The target was a bacterial ABM domain-containing protein: MVTHLHVGFKIKNYEQWKQGYDASAKLRKASGEISFQVFRNVDDPNTVTVLSAQKSAEKVQAFLDSPDLKARMKAAGIIEMGRMLIMEQMDSGTH

The starting binder was an antibody Fv, numbered sequentially along each chain: VH: QVQLVQSGAEVKKPGASVKVSCETSGYSFLVRPISWVRQAPGHGLEWMGWILAIMDTTNYAQKLQGRVTMTTDTSTSTAYMELRSLRSDDTAVYYCARGLYNFEPAKYWGQGTLVTVSS VL: DIQMTQSPSSVSASVGDRVTITCRASQGISNGLAWFQHKPGKAPKLLIYAASSLQSGVPSRFSGSGSGTDFTLTISSLQPEDFATYYCQQGYTRRYTFGQGTRLEIK

The predicted pose of the binder on its target:
Amino acid sequence: MVTHLHVGFKIKNYEQWKQGYDASAKLRKASGEISFQVFRNVDDPNTVTVLSAQKSAEKVQAFLDSPDLKARMKAAGIIEMGRMLIMEQMDSGTH
Amino acid sequence: QVQLVQSGAEVKKPGASVKVSCETSGYSFLVRPISWVRQAPGHGLEWMGWILAIMDTTNYAQKLQGRVTMTTDTSTSTAYMELRSLRSDDTAVYYCARGLYNFEPAKYWGQGTLVTVSS
Amino acid sequence: DIQMTQSPSSVSASVGDRVTITCRASQGISNGLAWFQHKPGKAPKLLIYAASSLQSGVPSRFSGSGSGTDFTLTISSLQPEDFATYYCQQGYTRRYTFGQGTRLEIK
């Protein structure tokens, strides 16, 4: 079943963070990421939210257990991590 | 399977320090805060603080500010709680605990560590 | 820090009784409230999270309600294994706090 992640970060600099985020794309895909959306808070542009669709909870767990994840997040300029939500998608659409 | 295994009981004198360990297994250690909770004899549960390893951030209960230090060792997935300047009313069972996801209420608990402070 | 006040401090009840325990926060905490069961010699057990959501594996006789400052844990039909001390905990702020506890005893 597809699992959705919602996670927020406070970051030093968006361009620095985005470079690190983009550099991890192959690793995230190999770990089961199907799609992602990145949002910046309009009132605080150094707060970002990522919505990620994942193939399975087990593969997400393996990614989160990666030994170098802490170093990569620090290098990307993440200064705080907000609540991570594991969600089930109930609906989607376009108009 | 998430497991939290704590270090053994300790006996300390007033003014000393104690450091309790909590070795975790199962879900990712880095992204899930480890909380420390204690219970003195005849008293209720008291939240002491938490540590989030991936950010090296801590948050302590107001009354313990300055006396408590929480640390982690990422290579062993172990959290530590050090309480300094011990007093007799620090005698308690100390628990480590964590939720299924970060900042969720704690579902998983260690077995508890009795710390006795006596002269 | 947010103060959490439980009522009553203890309750004596019989198997089959309906038991209600209340918890009041010193300021609004939305639905950021959990309920725990604690038995001597065991680690605390999570019963309810987000004020009203039943934790997996917890019997359906347990229920939670409320939001804001006033919260209730209800055991609809008390069983012998339910004799324990019950705690509310707010997790709305990052400095969590427990209520003082409610001891549920067999009558």
């Amino acid at each position: 079943m597809v699992t959705h992640l919602h996670v927020g970060f406070k970051i030093k600099n968006y361009e620095q963070w985005k470079q690190g985020y983009d550099a991890s794309a192959k690793l995230r895909k190999a770990s089961g990421e199907i799609s992602f959306q990145v949002f910046r808070n309009v009132d605080d542009p150094n707060t970002v939210t990522v919505l990620s669709a994942q193939k399975s909870a087990e593969k997400v767990q393996a990614f989160l257990d990666s030994p170098d994840l802490k170093a990569r997040m620090k290098a990307a300029g993440i200064i705080e991590m907000g609540r991570m939500l594991i969600m089930e998608q109930m609906d989607s659409g376009t108009h | 399977q998430v497991q939290l295994v704590q270090s053994g009981a300790e006996v300390k004198k007033p003014g000393a320090s104690v450091k309790v360990s909590c070795e975790t297994s199962g879900y990712s250690f880095l992204v899930r805060p480890i909380s420390w909770v204690r219970q003195a004899p005849g008293h209720g549960l008291e939240w002491m603080g938490w540590i989030l390893a991936i950010m090296d951030t801590t948050n302590y209960a107001q009354k313990l500010q300055g006396r408590v230090t929480m640390t982690t060792d990422t290579s062993t997935s172990t959290a530590y709680m050090e309480l300094r300047s011990l007093r007799s009313d620090d005698t308690a069972v100390y628990y480590c605990a964590r939720g299924l996801y970060n900042f969720e209420p704690a579902k998983y608990w260690g077995q508890g560590t009795l710390v006795t402070v006596s002269s | 820090d947010i103060q959490m006040t439980q009522s009553p401090s203890s309750v004596s009840a019989s198997v089959g009784d309906r038991v209600t325990i209340t918890c009041r926060a010193s300021q609004g905490i939305s639905n950021g409230l959990a309920w725990f069961q604690h038995k001597p010699g065991k680690a605390p057990k999570l019963l309810i999270y987000a004020a009203s959501s039943l934790q997996s594996g917890v019997p359906s006789r347990f229920s939670g309600s409320g939001s804001g400052t006033d919260f209730t844990l209800t055991i609809s039909s008390l069983q012998p294994e339910d004799f324990a001390t019950y705690y509310c905990q707010q997790g709305y702020t990052r400095r969590y706090t427990f209520g003082q506890g409610t001891r549920l005893e067999i009558k």

The site combined a helical stretch of the target, from Q61 to K74, with the strand and loop residues from I78 to I86. Heavy CDR-H1 lay against Q61, L64 and D65, and CDR-H2 covered L69, K70, M73, I78 and I79. CDR-H3 met the segment from G82 to I86. All structures and binding effects described here were computed, and none was measured.

Each variant was compared with the template, meaning the best design up to that point, initially the starting Fv.

Heavy A53V was a poorer predicted binder. The backbone of this CDR-H2 alanine had hydrogen-bonded to target K70, and with valine the complex could not be modelled reliably. Branching so close to the main chain may have disturbed the loop, though that is an inference. The template stayed as it was.

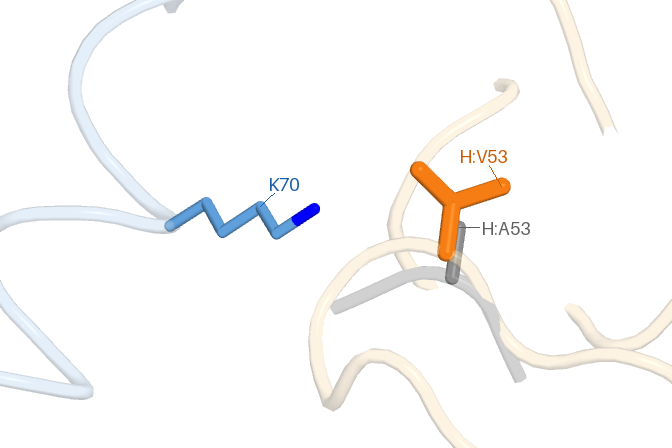
Heavy A53V beside target K70, with the old side chain in gray, the new one in orange and target residues in blue. Dashes in these pictures mark polar contacts in a single prediction; the text counts only contacts that most of the models share.

With heavy N102R, predicted affinity fell. In CDR-H3, the asparagine had hydrogen-bonded to the backbone of target G82 and M84 while resting against R83 and M84. The arginine variant had no dependable binding geometry. A long, positive side chain was plausibly a poor match next to target R83, and it was not kept.

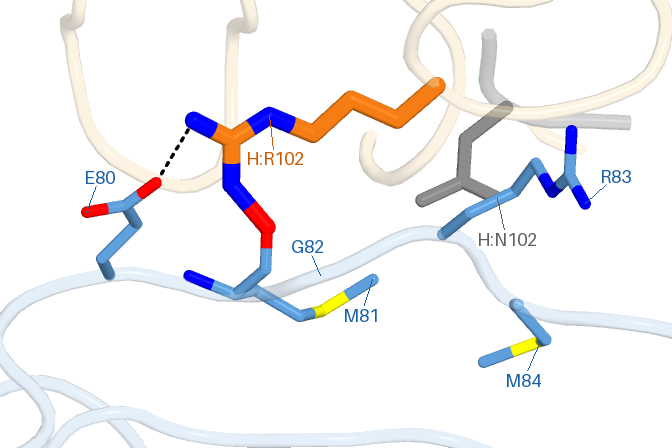
Heavy N102R with target E80 through M84.

Heavy L30N/A53N/N102F left computed binding about level. Heavy L30 had only grazed the target, whereas N30 hydrogen-bonded to the backbone of L64. Heavy N53 preserved the backbone bond to target K70 and also bonded to it through the side chain. Heavy F102 traded the asparagine's hydrogen bonds for packing against target M81, G82 and R83. Gains and losses may have cancelled, and the template was unchanged.

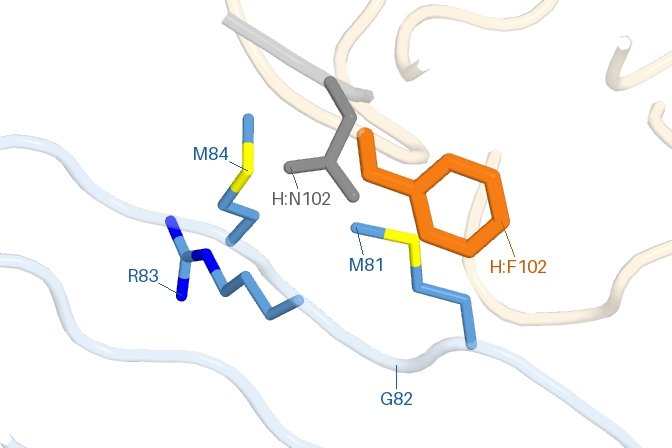
Heavy N102F with target M81 through M84.

Heavy I54V/M55L/Y101L was a much better predicted binder. In CDR-H2, V54 covered target L69, K70 and M73 just as isoleucine had. Heavy M55 had touched target I78 and I79, while L55 lay against M73, I78, E80 and M81. In CDR-H3, L101 kept the tyrosine's contact with target I86.

The clearest change was at heavy 55, where a compact, branched leucine seemed well suited to the greasy patch between helix and strand. None of these mutations was tested alone, however, so the credit belonged to the set. All three went into the template.

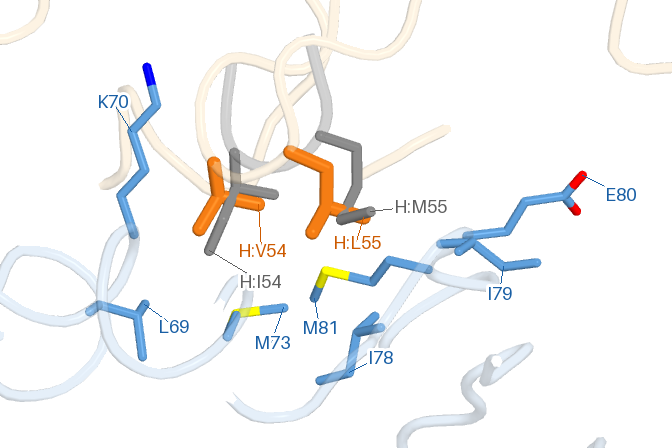
Heavy M55L and I54V with target L69, K70, M73 and I78 through M81.

Computed binding went down sharply with heavy S28G/L30I/D56R. In the template, heavy S28 had hydrogen-bonded to target Q61 and, through its backbone, to D65. Heavy L30 had leaned on target L69, and heavy D56 had formed a salt bridge with K70. No trustworthy pose emerged for the variant, which was discarded. Reversing a charge that faced lysine was the obvious chemical suspect, although it was not isolated.

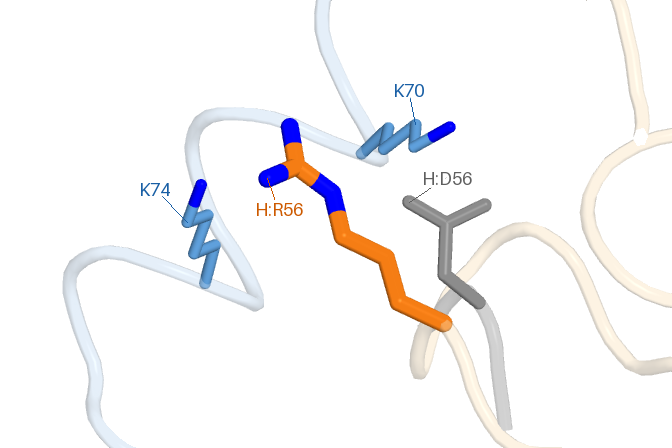
Heavy D56R near target K70 and K74, with the variant overlaid on the template's pose.

Heavy L30F/N102S with light G91P was expected to reduce affinity greatly. Heavy F30 touched target K70 as well as L69, and light P91 made a backbone hydrogen bond to R83, which the glycine had hardly reached. The shorter heavy S102 kept the bond to target G82 but lost the bond to M84 and the packing on R83.

Elsewhere, heavy R32 gained a salt bridge with target D65 and heavy L101 reached M84, but heavy V31 left M81 and heavy A53 lost its bond to K70. The new contacts apparently did not make up for the old ones, and the template stood.

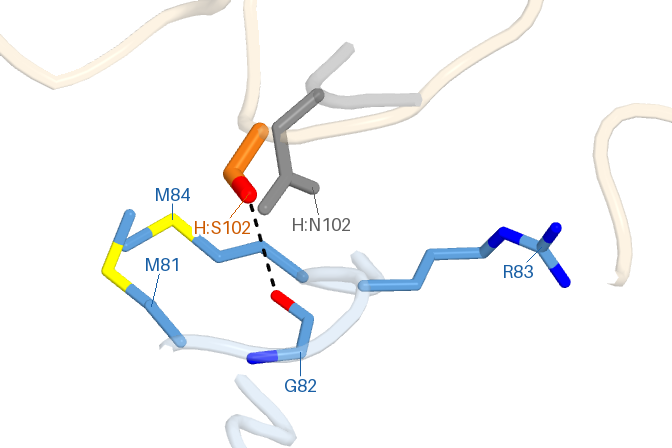
Heavy N102S with target M81 through M84.

Heavy S28G on its own raised predicted affinity. Glycine gave up the serine's hydrogen bond to target Q61 but retained the backbone bond to D65, and heavy T74 came into contact with target K70. Removing the side chain may have let CDR-H1 settle more comfortably against the helix. The result also suggested that L30I, D56R or both lay behind the earlier triple's loss. G28 was carried forward.

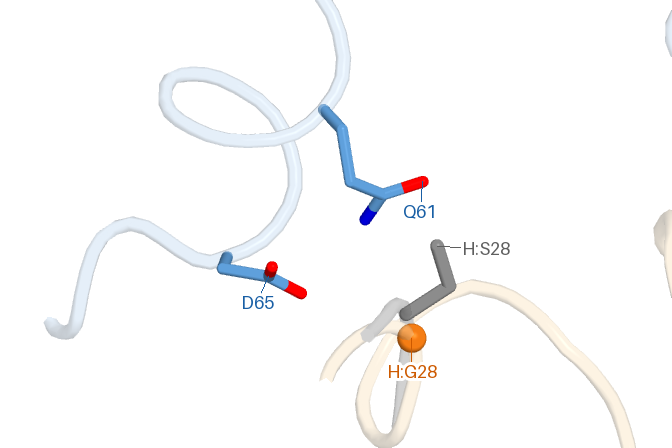
Heavy S28G with target Q61 and D65.

Predicted affinity fell with heavy F29N. Both residues only brushed target D65, so the effect was probably indirect. Heavy V31 picked up target M84, but the heavy A53 bond to K70 disappeared, as did the packing of heavy T74 on K70 and heavy F103 on G82. A phenylalanine here commonly points inward and supports CDR-H1, a job a small polar residue would do poorly. The template kept F29.

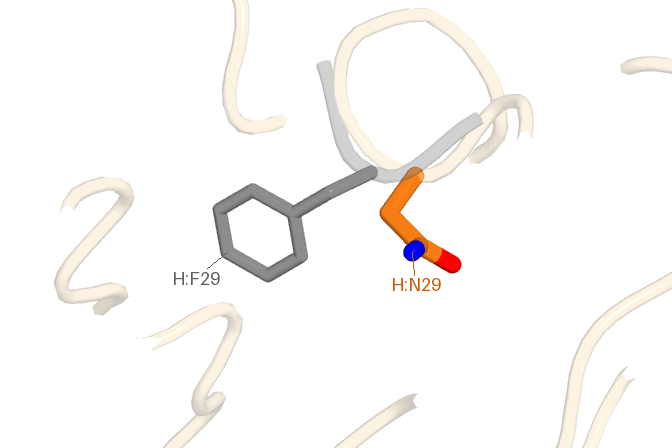
Heavy F29N, with no target residue near enough to be drawn.

Heavy G28H was a far poorer predicted binder. The histidine retained the backbone bond to target D65 and added packing on L64 and I86, but the surrounding interface shifted. Heavy R32 moved its hydrogen bond from target Q61 to the backbone of M84, while heavy V31 and L101 gained contacts with M84 and L85, respectively. Heavy L52 lost target M81, and heavy A53 again lost K70. Since glycine beat both serine and histidine, this position appeared to have little use for a side chain. G28 stayed.

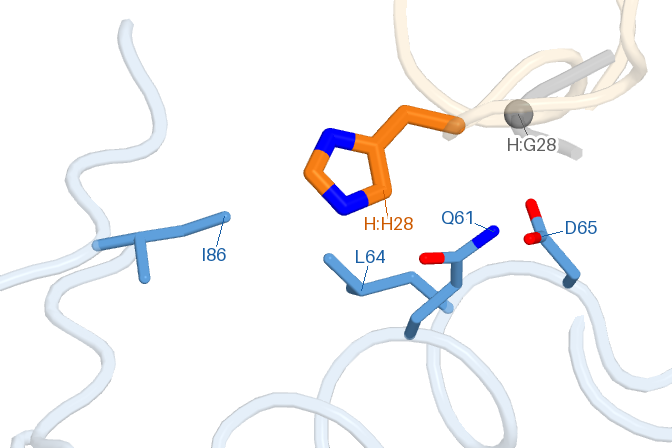
Heavy G28H with target Q61, L64, D65 and I86.

Heavy F103G made little difference to computed binding. The ring's packing on target G82 and R83 vanished, while the backbone bond to R83 survived. Heavy V31 gained target M84, heavy N102 lost its bond to M84, and heavy T74 left K70. The ring seemed to add little overall, but removing it brought no benefit, so it remained in the template.

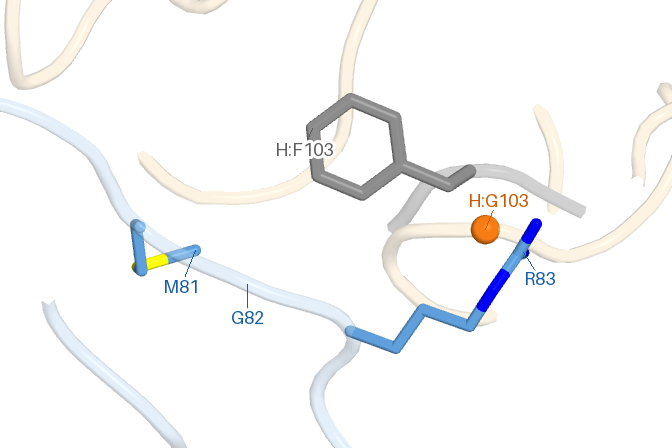
Heavy F103G with target M81, G82 and R83.

Heavy R32Y/V54F with light R94K lowered predicted affinity steeply. Heavy R32 had hydrogen-bonded to target Q61, heavy V54 had sat against L69, K70 and M73, and light R94 had skimmed M81 through R83. The variant could not be placed on the target with any certainty and was dropped. Two new aromatic rings may have crowded the helical face, but no single mutation could be blamed.

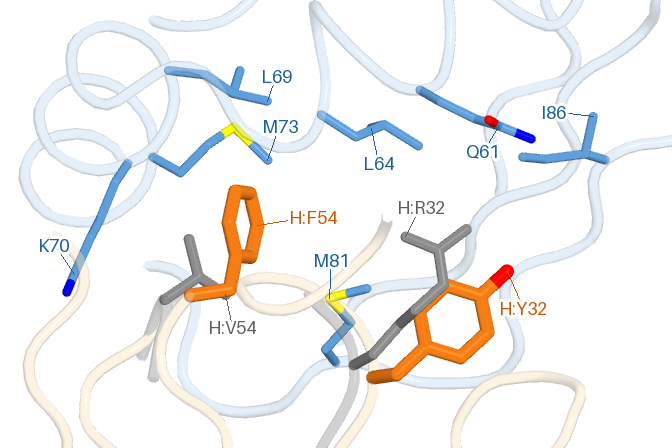
Heavy V54F and R32Y with target Q61, L64, L69, K70, M73, M81 and I86.

For heavy F103L, predicted affinity stayed roughly where it was. Leucine still lay against target R83, without the phenylalanine's G82 contact or backbone bond. Heavy N102 lost its packing on R83 and its bond to M84, heavy T74 left K70, and heavy V31 gained M84. Together with the glycine result, this marked heavy 103 as tolerant. The template did not change.

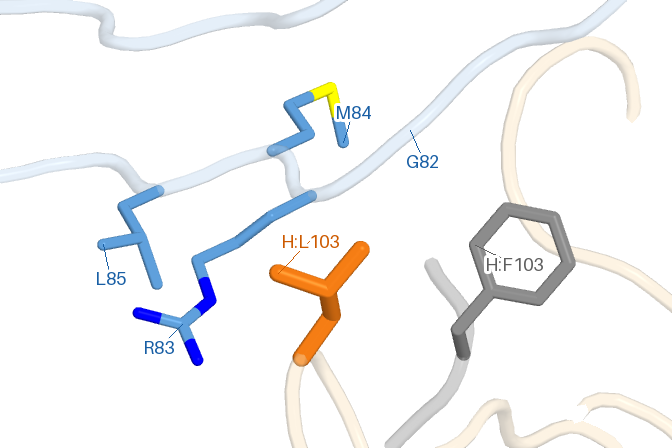
Heavy F103L with target G82 through L85, with the template overlaid on the variant's pose.

Heavy P33Q was expected to enhance affinity. Neither residue at this CDR-H1 position touched the target consistently. Heavy V31 gained contact with target M84, but that had also happened in neutral and poorer variants, so the contacts did not explain the gain. Releasing the proline's backbone constraint may have helped. Q33 joined the template.

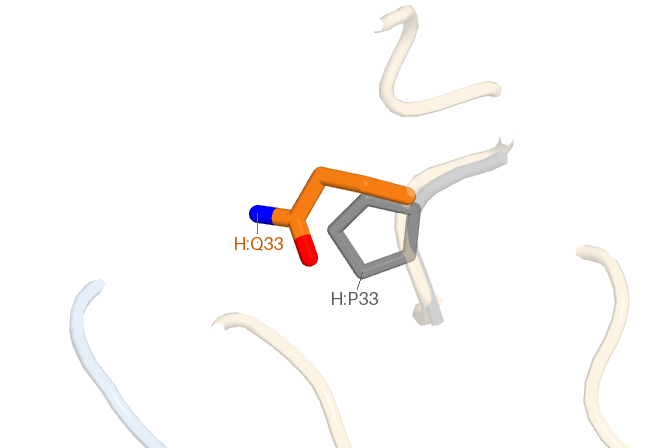
Heavy P33Q, with no target residue near enough to be drawn.

Computed binding went down with heavy F103G/A106L plus light G91Y. Heavy G103 kept only the backbone bond to target R83. Heavy 106 had no lasting target contact before or after, and light Y91 gained a backbone bond to R83. Meanwhile, heavy N102 lost its packing on target R83 and M84 and its bond to M84. F103G alone had been neutral on the previous template, so the two bulkier residues may have displaced CDR-H3. None of the three was kept.

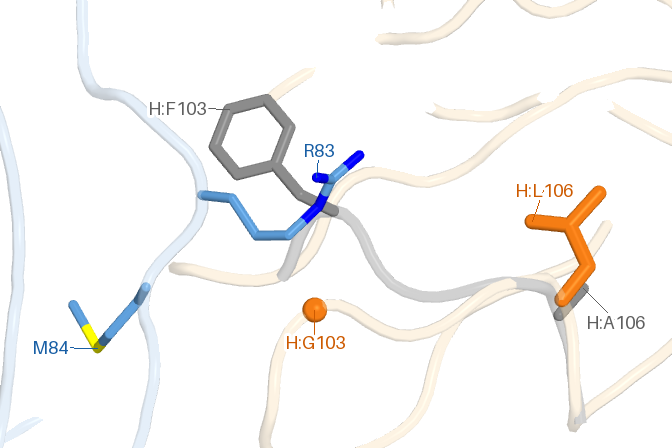
Heavy F103G and A106L with target R83 and M84, with the template overlaid on the variant's pose.

Heavy L30F/L55Q with light R94G was expected to reduce affinity substantially. In the template, heavy L30 had rested on target D65 and L69, heavy L55 had covered the patch around M73 and M81, and light R94 had formed a salt bridge with E80. The variant gave no convincing bound structure and was not adopted. A polar amide on the hydrophobic patch, a deleted charge and a larger ring could each have contributed.

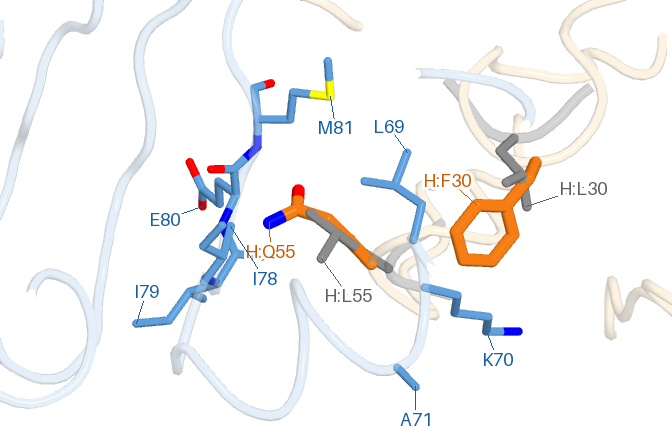
Heavy L55Q and L30F with target L69 through A71 and I78 through M81, with the variant overlaid on the template's pose.

The best design overall carried heavy S28G/P33Q/I54V/M55L/Y101L and an unchanged light chain. It was a much better predicted binder than the starting Fv, with a confidently modelled interface: VH: QVQLVQSGAEVKKPGASVKVSCETSGYGFLVRQISWVRQAPGHGLEWMGWILAVLDTTNYAQKLQGRVTMTTDTSTSTAYMELRSLRSDDTAVYYCARGLLNFEPAKYWGQGTLVTVSS VL: DIQMTQSPSSVSASVGDRVTITCRASQGISNGLAWFQHKPGKAPKLLIYAASSLQSGVPSRFSGSGSGTDFTLTISSLQPEDFATYYCQQGYTRRYTFGQGTRLEIK

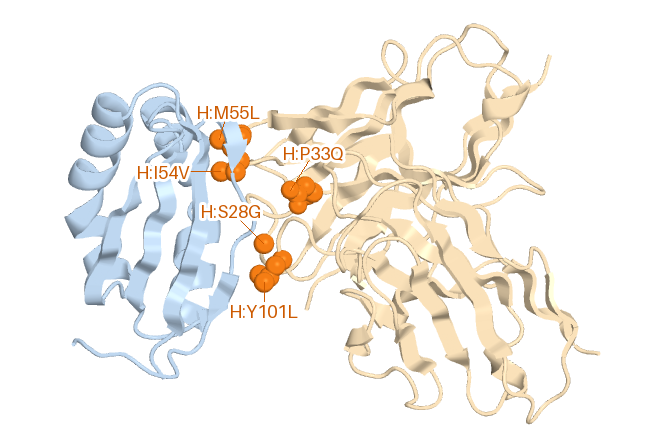
The final complex, with the target in pale blue, the binder in pale orange and side chains that differ from the start as orange spheres.

For this target, the predictions favored moderately sized aliphatic side chains over the hydrophobic surface formed by L64, L69, M73, I78, M81 and M84, supplied by heavy L30, V31, V54 and L55. Polar partners lined the edge. Heavy D56 paired with target K70 and K74, light R94 with E80, and heavy R32 with Q61. Backbone hydrogen bonds ran from heavy G28 to target D65 and from heavy A53 to K70, while the amide of heavy N102 suited the backbone of G82 and M84. Behind the interface, the predictions preferred F29 and Q33 in the heavy chain, and heavy 103 was forgiving.

The single mutations they disfavored, all in the heavy chain, were histidine at 28, asparagine at 29, valine at 53 and arginine at 102. Evidence from combinations, which was less certain, also argued against aromatics at heavy 30, 32 and 54, a polar residue at heavy 55, a positive charge at heavy 56 and removal of the positive charge at light 94.